The target was a KfrA N-terminal DNA-binding domain-containing protein from Thiothrix, possibly just one domain of it. The site was an elongated, mostly helical surface that mixed hydrophobic side chains with charged ones, and the binder was a 67-residue miniprotein of two helices.

Target sequence: MTAATKHLHKRVLNLEIGDDEDPIFPAPNAPELAELHQQFMDSLGNEGDLMRRRGEFIREWAEAHEKGDDLADIERRWSSVEAEISQNRASLEECGNRSATMLSESLTKQRRELTAAKAARMHGL

Starting binder: MKELKELLLEYQKKSMEKFFDKILKKLIKIVEKIGKESKELAKHLQKIFQDPFEKKMKKWKEEFIEE

All structures and binding effects here were computed, and experiments would be needed to confirm them. Each design was built from the current lead, initially the starting binder, and compared with it. Substitutions always refer to the binder.

## Design 1

With L8M/I23K/E37F, the modelled interface deteriorated, and the starting binder remained the lead. On the binder's first helix, M8 kept leucine's contacts with target I58, W61 and W78, while K23 traded packing against target E93 for a hydrogen bond to the target's L92 backbone. Binder F37 still touched target L107 but could not form glutamate's salt bridge to target R111. Binder K22 also lost its bridge to target E93, so lost charge pairing may explain the decline.

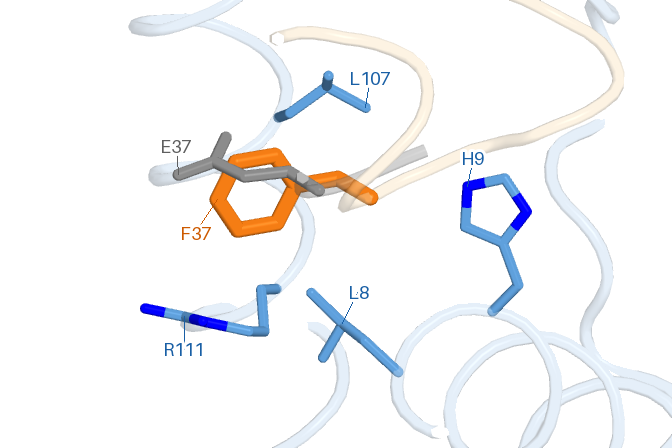
E37F is shown near target L107 and R111, with the old side chain gray, the new one orange and target residues blue. Throughout, dashed lines are the polar contacts of just the one model drawn; the description keeps to bonds found in a majority of the models.

## Design 2

Q12F/S15E improved the modelled interface and became the current lead. In the first helix, binder Q12 had hydrogen-bonded to target R54 and the G55 backbone. Phenylalanine gave up those bonds, kept the packing on target R54 and I58, and reached target W78, which binder L8 no longer touched. Binder S15 had only grazed target R54 and R89, whereas the longer, negative glutamate formed salt bridges with both. Either the aromatic packing or the charge pairing could have supplied the gain.

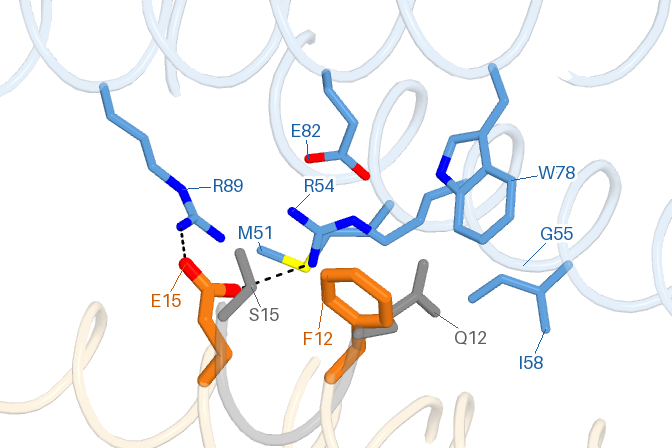
Q12F and S15E are shown with target R54, I58, W78 and R89.

## Design 3

The modelled interface deteriorated sharply with L9F/E15L/L45V, and the lead was kept. No reliable binding arrangement emerged, so only the old contacts offer clues. Binder L9 had rested on target I58, and binder L45 on target L103. Leucine at position 15 could not pair with the two target arginines, a plausible cost alongside the two changes in hydrophobic shape.

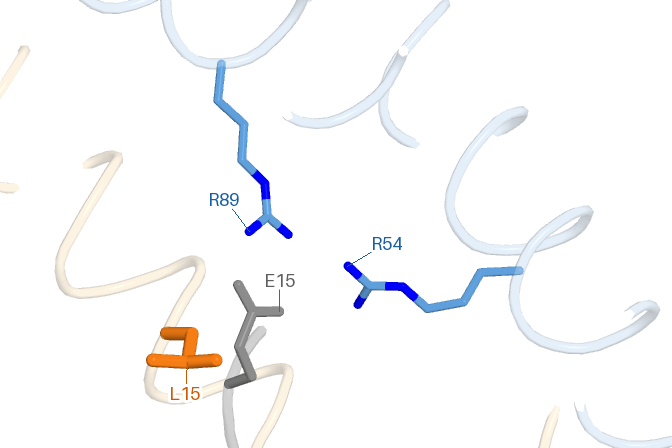
E15L is overlaid on the earlier pose beside target R54 and R89.

## Design 4

L4K/F49Q/F53Y made the modelled interface deteriorate severely, leaving no dependable pose, and was discarded. Binder L4 had touched target W61. On the second helix, binder F49 had nestled among target L33, L36, H37, F40 and S99, with binder F53 against target F40 and L44. All three substitutions brought polar groups to largely hydrophobic contacts, where shedding water would probably be costly.

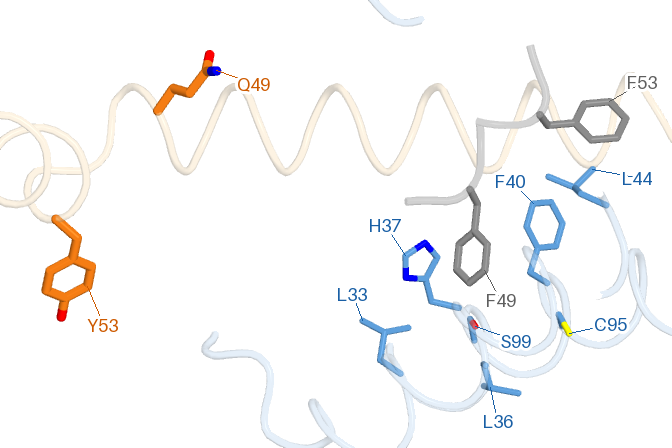
F49Q and F53Y are overlaid on the earlier pose near target L36, H37, F40 and L44.

## Design 5

After D21H/I34L/W60K, the modelled interface deteriorated greatly and the lead stood. The variant could not be placed with confidence. Binder D21 had made no consistent target contact, but binder I34 had lain against target L103 and L107, and binder W60 had covered target L44, E47, G48 and M51. Losing tryptophan's broad, flat ring was one likely cause.

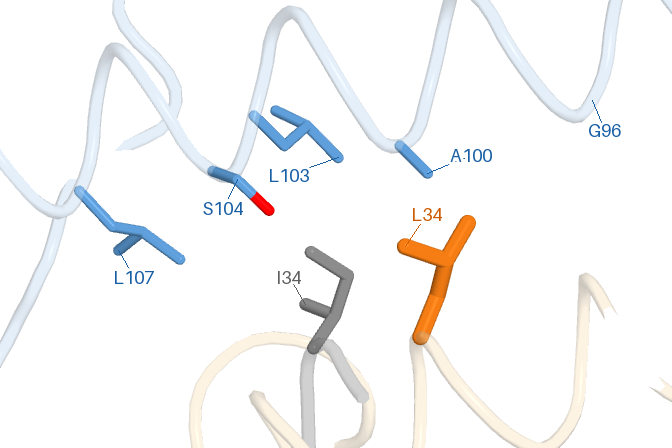
I34L is overlaid on the earlier pose near target L103 and L107.

## Design 6

K5E/H44Y left the modelled interface essentially unchanged, so neither substitution was adopted. Binder E5 kept lysine's packing on target R59 and A62 and added a salt bridge to R59. Binder H44 had just brushed target L33, while tyrosine lay against target H9, V12 and L33. Binder L41 lost contact with target A27. The added contacts brought no net predicted benefit.

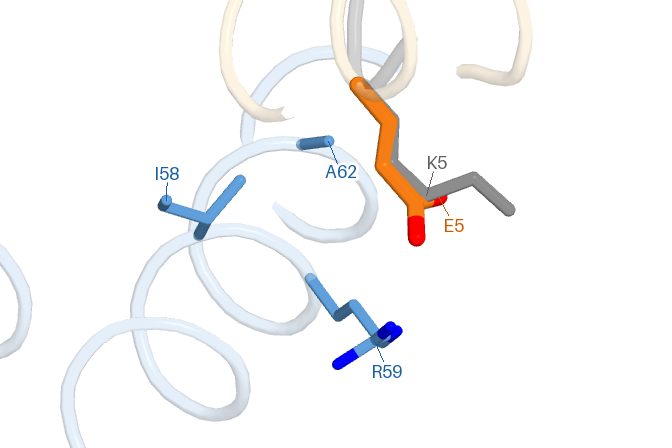
K5E is shown near target R59 and A62, with the old binder overlaid on the new pose.

## Design 7

L4S/L24D/E37M was set aside after the modelled interface deteriorated markedly. Binder S4 still touched target W61, and D24 made only glancing contact with the target's N-terminus. Binder M37 packed against target S104, L107 and T108 but lacked the salt bridge to target R111. The whole binder shifted, and its K5, F19 and L41 each lost a contact, which suggests a disturbance well beyond the substituted sites.

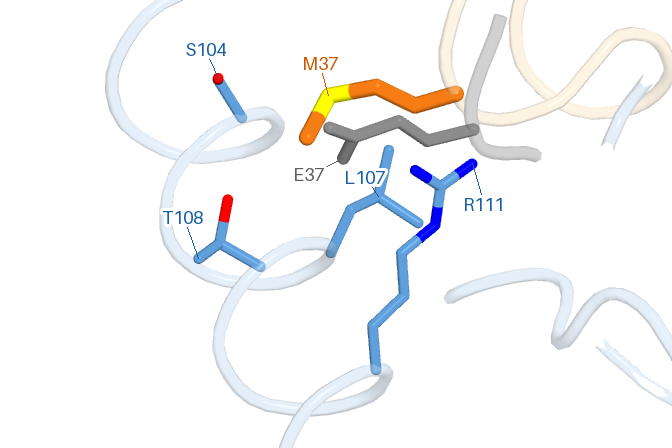
E37M is shown with target S104, L107, T108 and R111.

## Design 8

The modelled interface improved with I30H/H44L/K47E, which became the current lead. Binder H30 preserved isoleucine's packing on target G96 and A100, and its polar ring added a hydrogen bond to target N97. On the second helix, binder L44 settled against target V12, replacing histidine's faint contact with target L33. Binder K47 had lacked a steady partner, but glutamate formed a salt bridge with target R11. Each new side chain suited its neighbours chemically, although their separate contributions remained unknown.

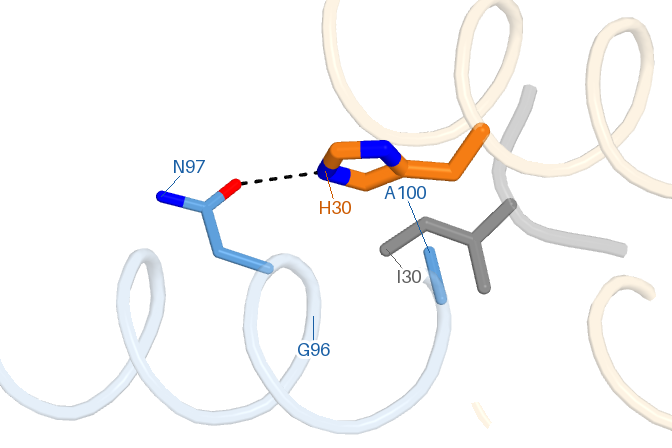
I30H is shown with target G96, N97 and A100.

## Design 9

K5R/L27R/F53Y caused a large deterioration in the modelled interface and was not retained. Binder R5 and Y53 kept their predecessors' partners. Binder R27 pressed against target G96, which leucine had scarcely touched, while binder H30 lost that contact. Crowding by arginine or burial of the tyrosine hydroxyl may have contributed, but the contacts did not explain so large a decline.

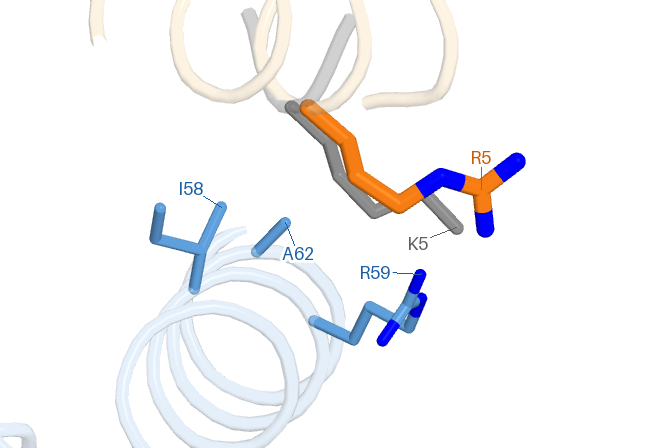
K5R is shown near target R59 and A62, with the old binder overlaid on the new pose.

## Design 10

With K22E/F49D, the modelled interface deteriorated drastically, no credible pose remained, and the lead was unchanged. Binder K22 had formed a salt bridge with target E93, which glutamate would be expected to repel. Aspartate at position 49 put a small, charged group where an aromatic ring had met target L36, H37 and F40. Either mismatch could have been enough.

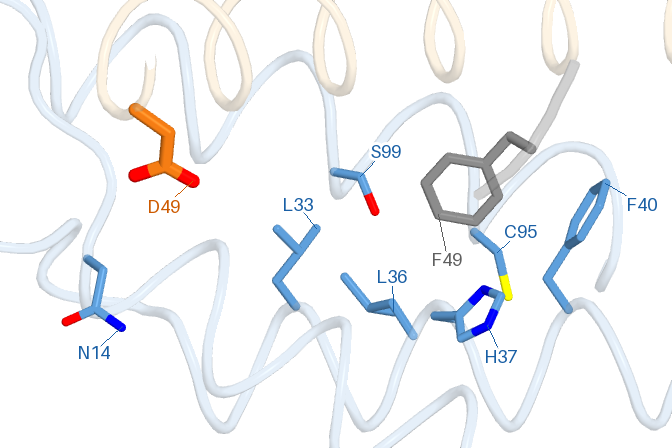
F49D is overlaid on the earlier pose among target L36, H37, F40 and S99.

## Design 11

L45F/I48L neither improved nor worsened the modelled interface appreciably, and was not carried forward. Binder F45 extended leucine's contact with target L103 to S99 and A100. Binder L48 kept the packing on target L8, L33 and H37 and the backbone hydrogen bond to H37, and also reached target V12. Binder K26, H30 and I34 each lost a packing contact, perhaps offsetting these additions.

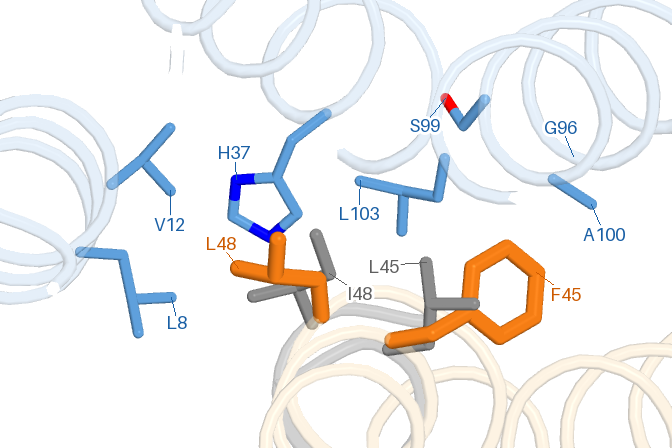
I48L and L45F are shown with target L8, V12, H37, S99, A100 and L103.

## Design 12

The modelled interface held about steady with L4I/E40M/F64E, so the lead stayed. Binder I4 still touched target W61, and binder M40 kept contact with target loop residue L15 while adding a backbone hydrogen bond to target E21. Near the binder's C-terminus, E64 gave up phenylalanine's packing on target M51 and R52, and binder E63 lost its salt bridge to R52. These end contacts appeared dispensable, unless the other changes compensated.

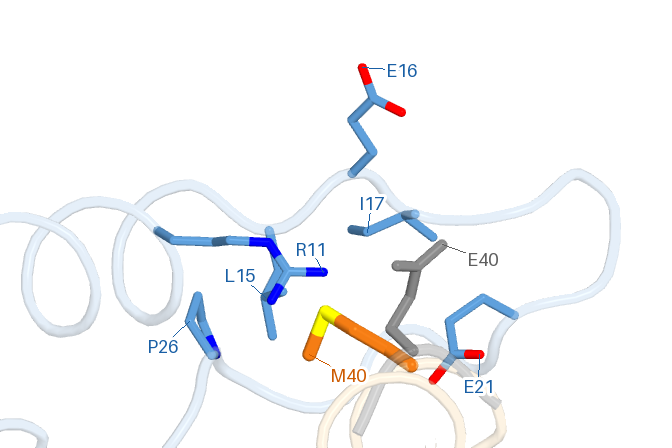
E40M is shown with target L15, I17 and E21.

## Design 13

E15W/L44V/F64M made the modelled interface deteriorate sharply and was dropped, with no trustworthy pose to inspect. Binder L44 had touched target V12, and binder F64 target M51 and R52. Since position 64 had tolerated glutamate, suspicion fell more on the shorter valine at 44 and especially on tryptophan at 15, which, like leucine earlier, could not form salt bridges with target R54 and R89.

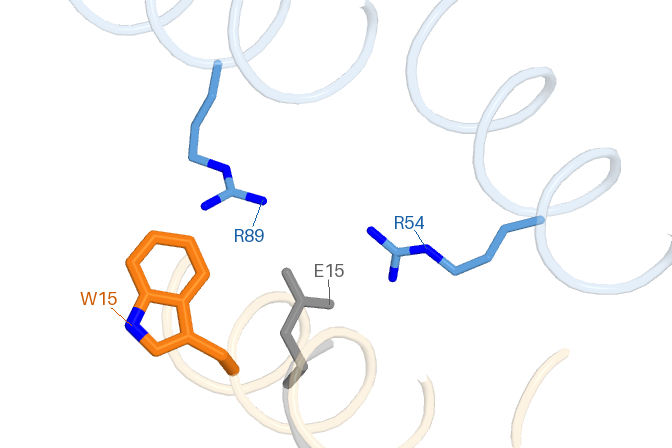
E15W is shown beside target R54 and R89.

## Design 14

A large deterioration of the modelled interface followed F20Y/E37S/F49M, and the lead was retained. The binder's placement became uncertain. Tyrosine added a hydroxyl to the binder ring that had touched target M51, and serine removed the charge that had paired with target R111. Methionine kept position 49 hydrophobic, so if that substitution contributed, the site probably needed phenylalanine's shape as well as its nonpolar character.

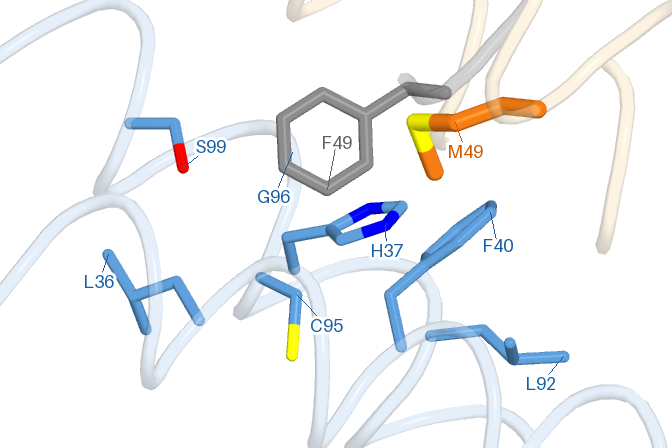
F49M is overlaid on the earlier pose among target L36, H37, F40 and S99.

## Design 15

P52G/W60Y was not kept, as the modelled interface deteriorated severely and yielded no convincing pose. Binder P52 had packed against target M41, and glycine would remove that side chain and loosen the backbone. Tyrosine at 60 remained aromatic but offered less surface than tryptophan to the target stretch from L44 to M51. The two possible costs could not be separated.

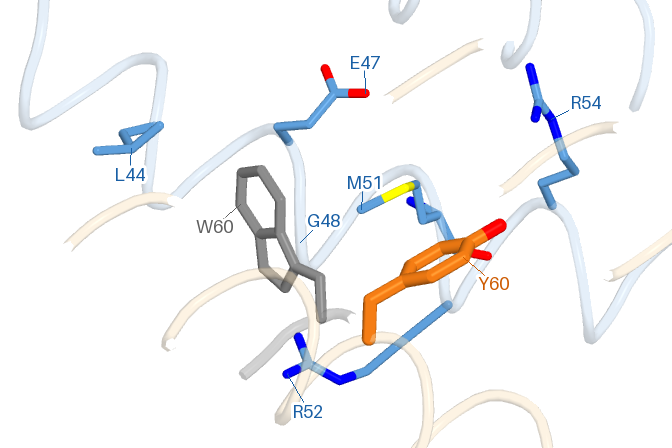
W60Y is overlaid on the earlier pose near target L44, E47, G48 and M51.

## Design 16

With I34Y/I48N/K56L, the modelled interface deteriorated greatly, leaving the lead in place. Binder Y34 touched target A100 and S104 but no longer L103. Binder N48 kept the backbone hydrogen bond to target H37 and contact with target L8, yet lost its packing on L33 and H37. Binder L56 met target L44 as lysine had. Since leucine had been tolerated at 48, reduced hydrophobic packing was a reasonable explanation, and binder H30, L41 and F49 also lost contacts.

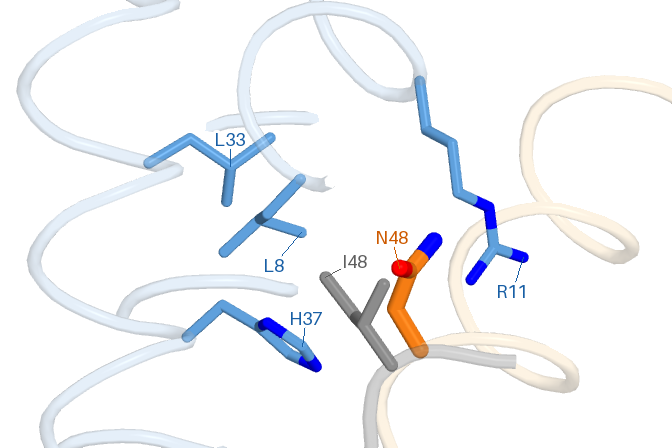
I48N is shown with target L8, R11, L33 and H37.

## Design 17

K5L/F19A/I34L led to a steep deterioration in the modelled interface, with no reliable pose, and was rejected. Binder K5 had lain against target R59 and A62, and binder I34 against target L103 and S104. Binder F19 had spanned target E47, R89 and L92, so alanine probably left a gap. I34L had also featured in design 5, however, and could have contributed both times.

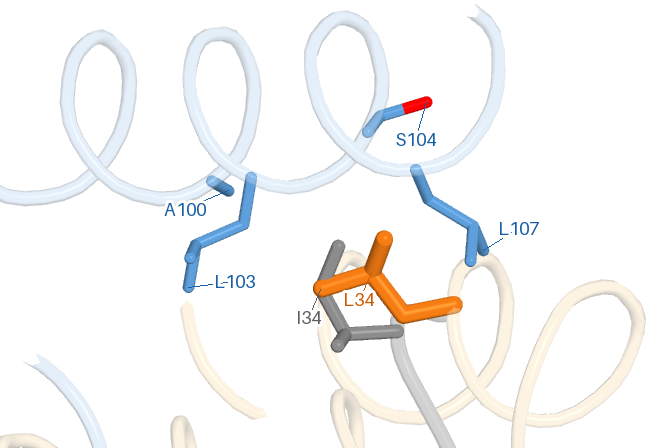
I34L is shown near target A100, L103, S104 and L107.

## What the predictions favored

The best design overall was design 8, which carried Q12F/S15E/I30H/H44L/K47E and had a confidently predicted interface that improved on the start.

Final binder: MKELKELLLEYFKKEMEKFFDKILKKLIKHVEKIGKESKELAKLLQEIFQDPFEKKMKKWKEEFIEE

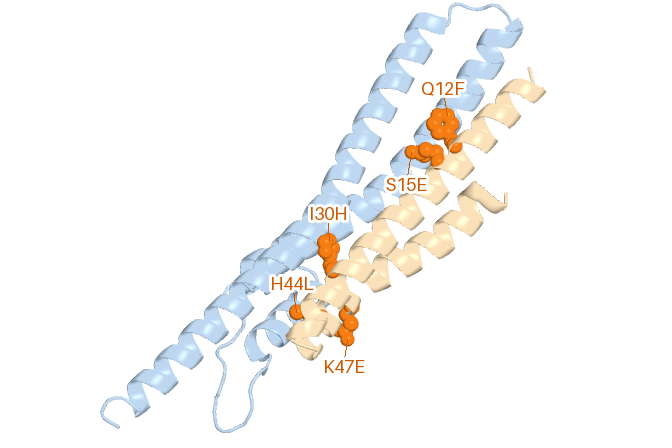
The final complex is shown with the target pale blue, the binder pale orange and the side chains that differ from the start as orange spheres.

Because substitutions always came in groups, the preferences at single positions were inferences. The predictions favored large hydrophobic side chains along both binder helices: F12 by target I58 and W78, F19 by target L92, F49 and F53 around target F40, and W60 across target L44 to M51. Aliphatic residues suited binder positions 34, 44 and 48, and histidine at 30 combined packing with a hydrogen bond to target N97.

They also favored complementary charges, with binder E15 facing target R54 and R89, binder E37 facing target R111, binder E47 facing target R11, and binder K22 and K26 facing target E93. Binder positions 4, 5, 40, 45 and 64 each tolerated at least one alternative. The changes to avoid, on these predictions, were removing the charges at binder positions 15, 22 and 37, shrinking F19, F49 or W60, and placing polar groups at 48, 49 or 53.